The target is a type II toxin-antitoxin system YafO family toxin from Pseudomonas.

Target sequence: MPVQVEIHPDLRADIQSALANYPFTIDQLKADFAACMESGGLKIPSYMGCDQPYHEPAAARSGQLRHIHIALPPQTFKEKVCQAYRKCDKSLPHLDAALVYVQGELYEDRYMILAFFAPNAHDKAKVDAVMTRLGVLAKKFRDQN

Starting minibinder sequence: MSYEELKAKFIKRKRELKEMIKEFEKFLEDFLNYPDPDPSDPEYQDMAEDLKEAFLDVIDSVKIVKKAKKKLEEAEKKEK

All structures and outcomes described here are predictions, and no binding was measured.

The first candidate, E53Q+I64A, alters the second helix of the starting binder, which serves as the template until a candidate improves on it. Binder Glu53 grazes target His55, and Ile64 grazes target Arg66. The pair is computed to be unfavorable. No reliable binding pose emerges, a result these marginal contacts do not explain.

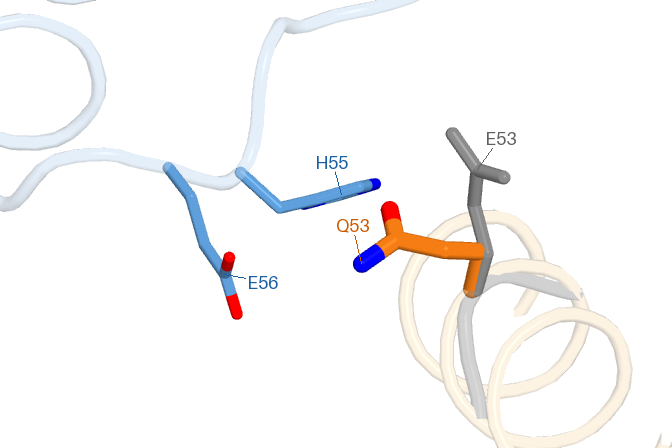
E53Q overlaid on the template pose near target His55 and Glu56, with the old side chain gray, the new one orange and target residues blue. Throughout, dashed lines are the polar contacts of just the one model drawn; the text goes by what most predictions agree on, which may be fewer bonds.

K22F+D60M replaces Lys22, a first-helix residue skimming target Tyr85, and Asp60, which lies against target Pro53 and forms a salt bridge with Arg66. The computed effect is neutral, and the template stays. The binder docks differently, with Met60 against target Pro53 and His55 and Phe22 making no consistent contact. Nonpolar packing may compensate for the missing salt bridge.

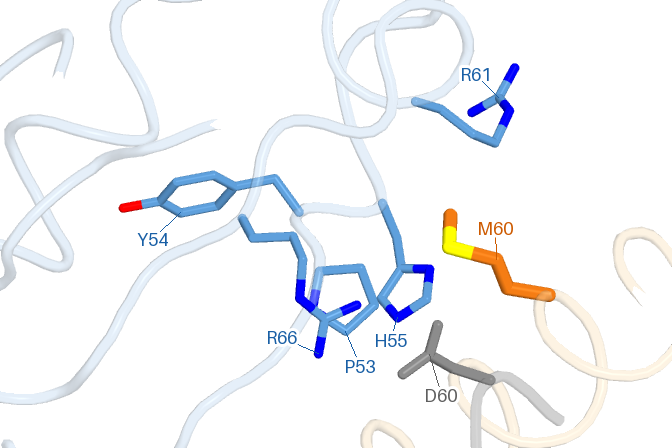
D60M with target Pro53, Tyr54, His55, Arg61 and Arg66.

In M1F+E23Q, the binder's terminal Met1 brushes the target's own Met1, while Glu23 in the first helix rests on target Tyr85. This candidate is computed to be unfavorable. Its placement is uncertain, and neither substitution can be singled out as the cause.

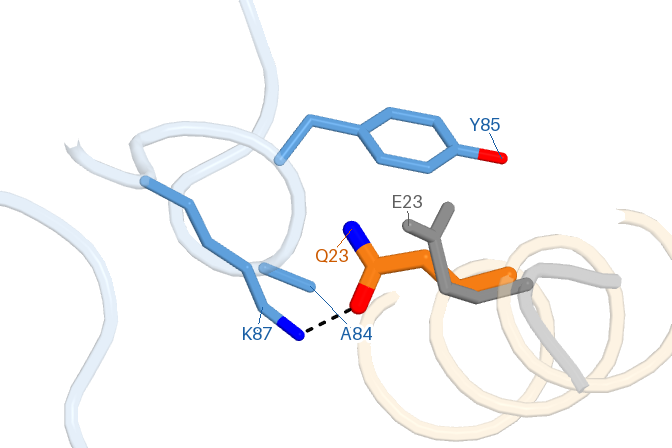
E23Q with target Ala84, Tyr85 and Lys87.

K22R+D50S changes Lys22, at the edge of target Tyr85, and Asp50, the second-helix partner of target Lys90. Together they are computed to be unfavorable, leaving no dependable pose. Serine lacks the charge for a salt bridge, which may contribute.

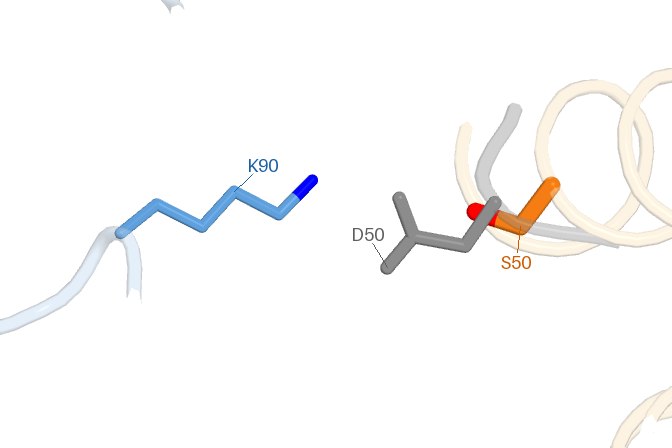
D50S with target Lys90.

E19N+K26E acts on the first helix, where Glu19 both packs against and hydrogen-bonds to target Tyr85, and Lys26 only grazes it. The outcome is computed to be unfavorable, and the docking becomes uncertain. Asparagine may be too short to cover the ring, although the charge reversal at position 26 could also matter.

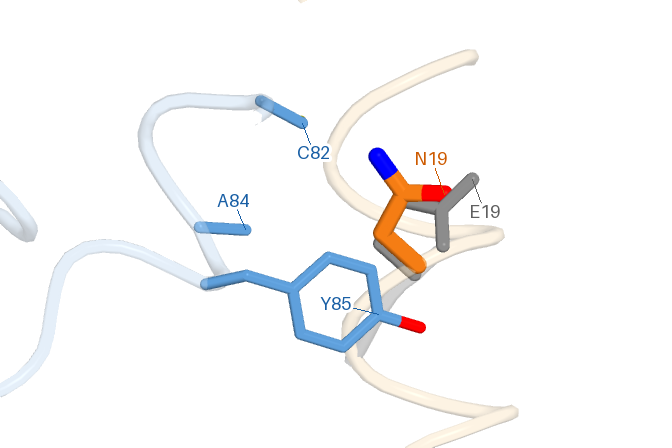
E19N overlaid on the template pose near target Cys82, Ala84 and Tyr85.

E53N+D57H replaces Glu53, in light contact with target His55, and Asp57, which hydrogen-bonds to target Gln52 and His55. It is computed to be unfavorable. No clear pose is found, possibly because a histidine ring fits poorly where a compact polar group sat.

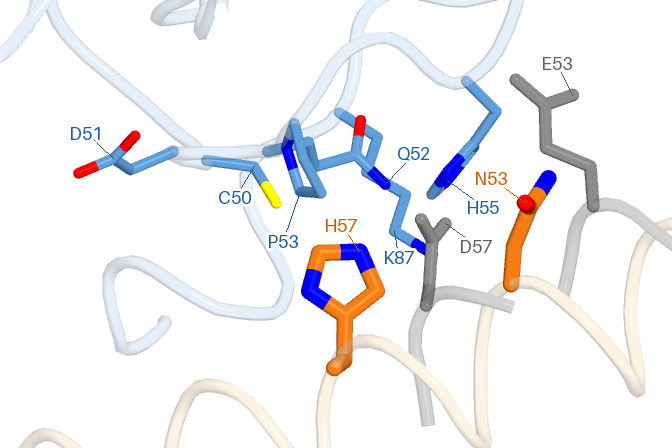
D57H and E53N with target Gln52, Pro53, His55 and neighboring residues.

The single substitution E16A trims a first-helix glutamate that skims target Gln83 and Ala84. This change is computed to be unfavorable, and the binder no longer docks reliably. Glu16 evidently matters more than its faint contacts suggest.

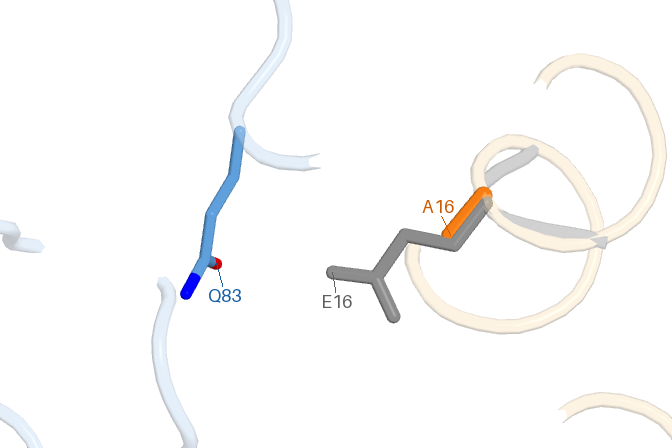
E16A overlaid on the template pose near target Gln83.

K26R+D50H exchanges Lys26, on the fringe of target Tyr85, and Asp50, paired with target Lys90. The combination is computed to be unfavorable and yields no trustworthy pose. Both candidates that remove the Asp50 charge fare poorly, suggesting a role for it in this template, but each carries another substitution.

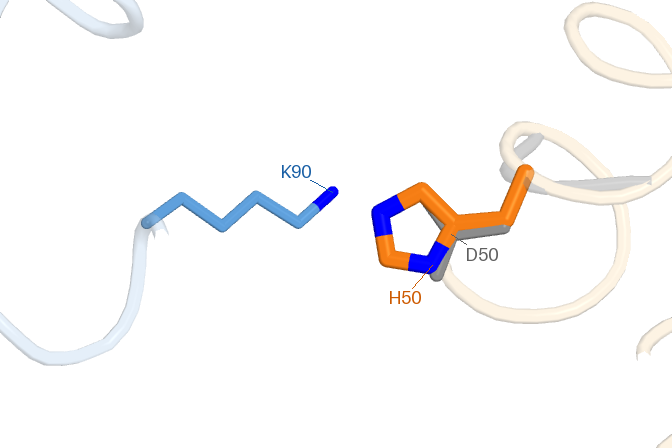
D50H overlaid on the template pose near target Lys90.

E53D shortens the binder glutamate that brushes target His55. Its effect is computed to be neutral, so it is not retained. Asp53 makes the same light contact, and its unchanged charge may explain the tolerance.

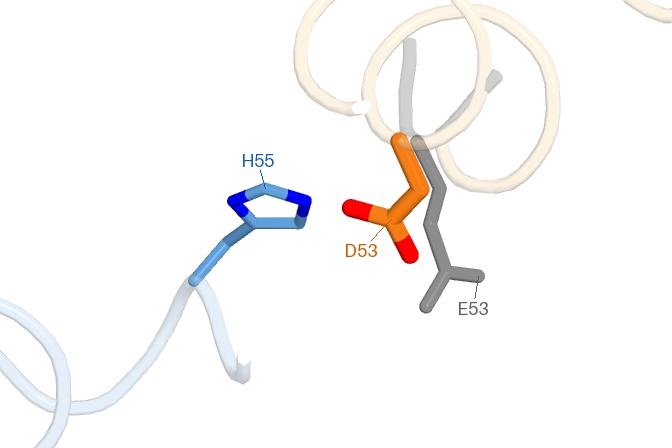
E53D with target His55.

D60N+K67I alters two second-helix residues: Asp60, which meets target Pro53 and Arg66, and Lys67, which pairs with target Glu108. The result is computed to be unfavorable, with no settled pose. Both salt bridges lose their binder charge, and neither replacement may offer the compensating packing seen with Met60.

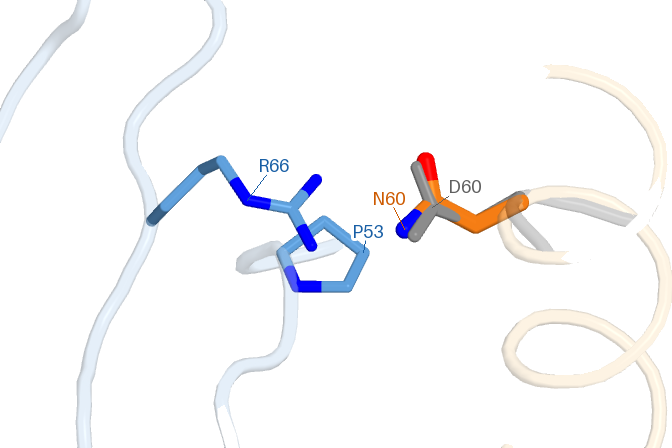
D60N overlaid on the template pose near target Pro53 and Arg66.

M20D+D57N changes Met20, a first-helix residue grazing target Cys50 and Ala84, and Asp57, hydrogen-bonded to target Gln52 and His55. This pair is computed to be unfavorable, and its docking is unresolved. Placing a carboxylate beside nonpolar side chains at position 20 is a plausible cost, though it is not tested alone.

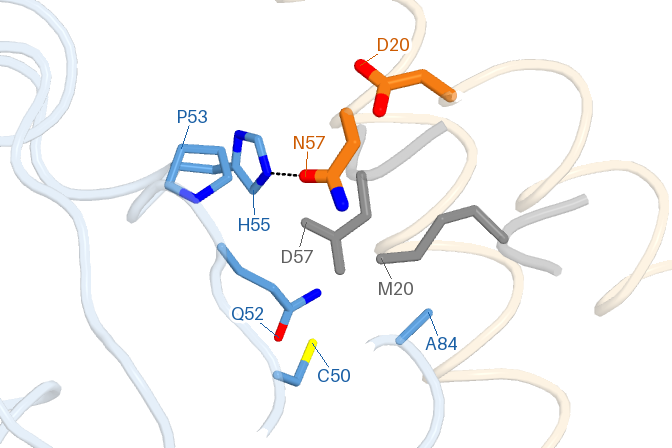
D57N and M20D with target Cys50, Gln52, Pro53, His55 and Ala84.

E19Y substitutes the binder glutamate that lies on target Tyr85 and hydrogen-bonds to it. The substitution is computed to be favorable, and this candidate becomes the template. Tyr19 spreads across target Ala84, Tyr85 and Lys87, and binder Glu16 settles against Ala84. The broader aromatic surface appears to outweigh the loss of both the hydrogen bond and the salt bridge from binder Asp50 to target Lys90.

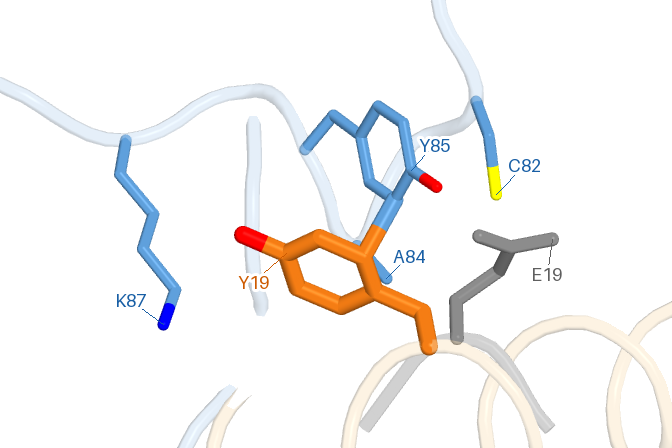
E19Y with target Cys82, Ala84, Tyr85 and Lys87.

E16N+D57N replaces Glu16, now resting on target Ala84, and Asp57, bonded to target Gln52 and His55. Relative to the Tyr19 template, it is computed to be unfavorable. Asn16 hardly reaches Ala84, and Asn57 keeps only the His55 bond. Binder Glu23 gains a salt bridge to target Lys87, but Ala8 leaves target Leu42. Weaker first-helix packing may account for the decline.

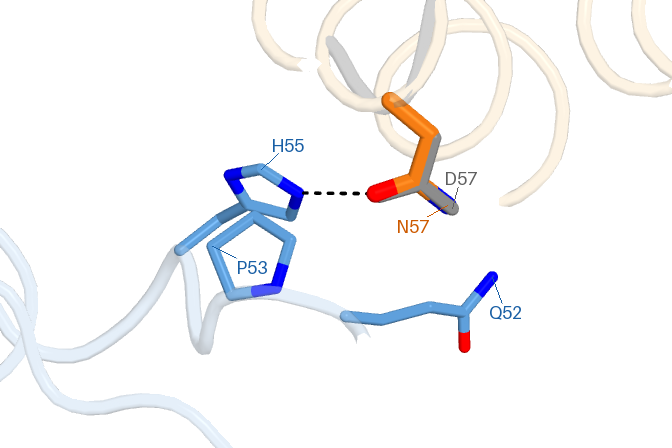
D57N with target Gln52, Pro53 and His55.

K9I+E23F+E49H spans both helices. Binder Lys9 lies against target Gly40, Glu23 grazes target Lys87, and Glu49 has no persistent partner. The set is computed to be strongly favorable and becomes the template. Ile9 packs against target Gly40 and Leu42, Phe23 covers Ala84, Tyr85 and Lys87, and His49 hydrogen-bonds to Glu56. Binder Arg13 also bonds to the target Gly40 backbone, while Tyr19 trades target Lys87 for Cys82. Near target Glu56, the salt bridge from binder Lys52 disappears and the like-charged Glu53 comes close. Added nonpolar packing and the new hydrogen bonds probably outweigh these costs, but the credit cannot be divided among the substitutions.

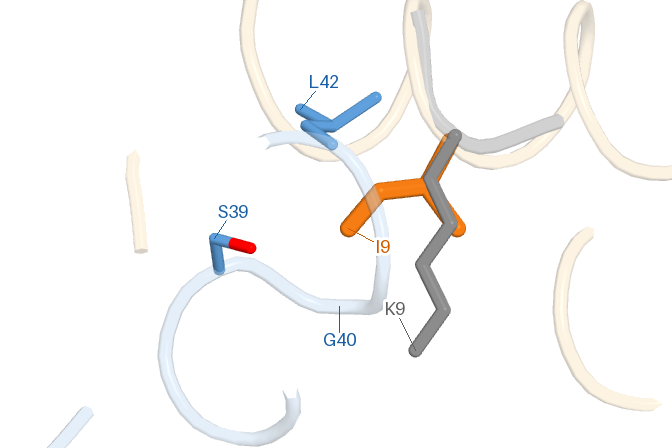
K9I with target Ser39, Gly40 and Leu42.

L32E+D57N changes Leu32, a first-helix residue with no regular target contact, and Asp57, still bonded to target Gln52 and His55. The pair is computed to be favorable, and both substitutions enter the template. Glu32 remains off the interface, Asn57 bonds only to His55, and binder Lys12 loses its packing on target Leu42. These contacts do not explain the gain. D57N also appears in two unfavorable candidates, so its own contribution is unknown.

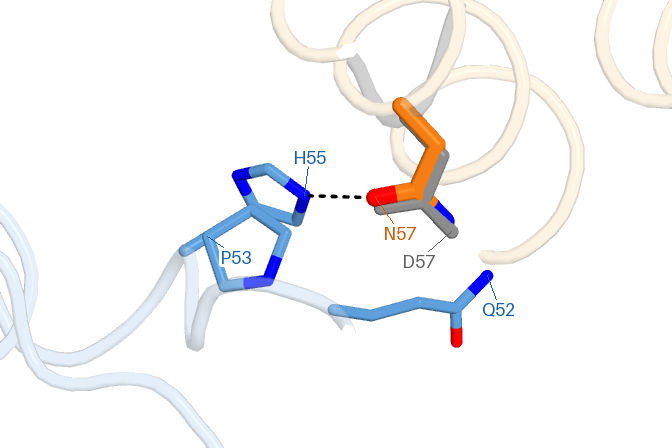
D57N with target Gln52, Pro53 and His55.

In K12Q+E16R+I64L, the original Lys12 packs on target Gly41 and hydrogen-bonds to Gln83, Glu16 rests on target Ala84, and Ile64 skims target Arg66. This candidate is computed to be strongly unfavorable. Gln12 only brushes the target loop from Gly40 to Leu42. Arg16 bonds to the target Asp51 backbone but approaches the positive Arg66, which Leu64 still just grazes. Binder Arg13 loses its bond to target Gly40, and Lys67 its packing on target Glu108. A loosened hold on the loop and charge repulsion are likely contributors.

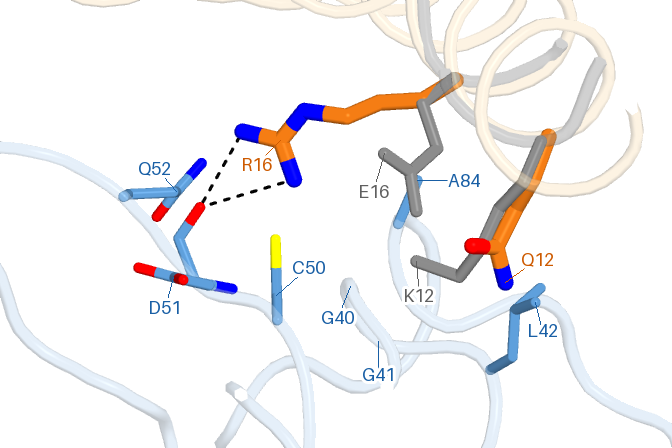
K12Q and E16R with target Gly40, Gly41, Leu42, Asp51, Ala84 and neighboring residues.

E16D+E53P replaces Glu16, against target Ala84, and Glu53, which packs on target His55 near the like-charged Glu56. The change is computed to be unfavorable, and the template stands. Asp16 keeps the Ala84 contact and adds a backbone hydrogen bond, whereas Pro53 scarcely meets His55. Binder Lys12, Arg15 and Asn57 gain packing, but Tyr19 leaves target Ala84 and Tyr85, and His49 loses its bond to target Glu56. Proline may distort the second helix, and the shorter Asp16 may shift the first.

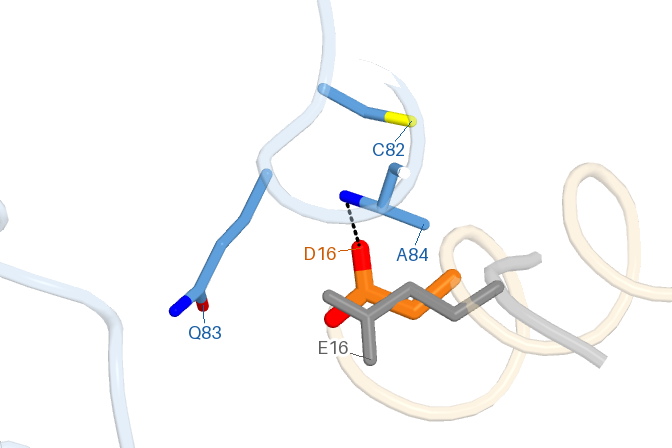
E16D with target Cys82, Gln83 and Ala84.

The best design overall is the template carrying K9I+E19Y+E23F+L32E+E49H+D57N. It is computed to be strongly favorable relative to the start, with a confidently predicted interface.

Final minibinder sequence: MSYEELKAIFIKRKRELKYMIKFFEKFLEDFENYPDPDPSDPEYQDMAHDLKEAFLNVIDSVKIVKKAKKKLEEAEKKEK

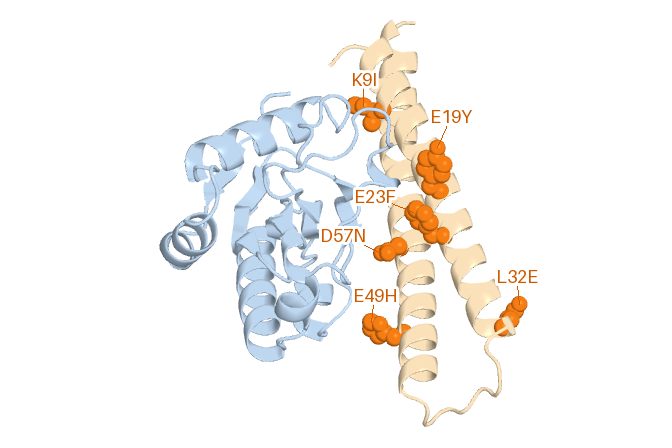
The final complex, with the target pale blue, the binder pale orange and the side chains that differ from the start as orange spheres.

The predictions favor a first helix that covers two target patches. The surface formed by target Cys82, Ala84, Tyr85 and Lys87 suits aromatic residues at binder positions 19 and 23, supported by Met20 and Glu16. Tyr19 is the only gain established by a single substitution. The target loop from Gly40 to Leu42 suits nonpolar Ala8 and Ile9, with long polar side chains alongside: Lys12 reaching target Gln83 and Arg13 reaching the Gly40 backbone.

On the second helix, the predictions favor mostly polar complementarity. Binder His49 hydrogen-bonds to target Glu56, while Asn57 bonds to target His55 and Glu53 and Leu56 pack against it. Binder Asp60 meets target Pro53 and Arg66, and Lys67 and Lys71 pair with target Glu108.

The predictions argue against replacing binder Glu16, since every candidate that does so is unfavorable, including the lone alanine substitution. On weaker evidence from combined substitutions, they also disfavor shortening positions 12 or 19, an acid at 20, proline at 53, histidine at 57, and removing the charges at 60 and 67 together.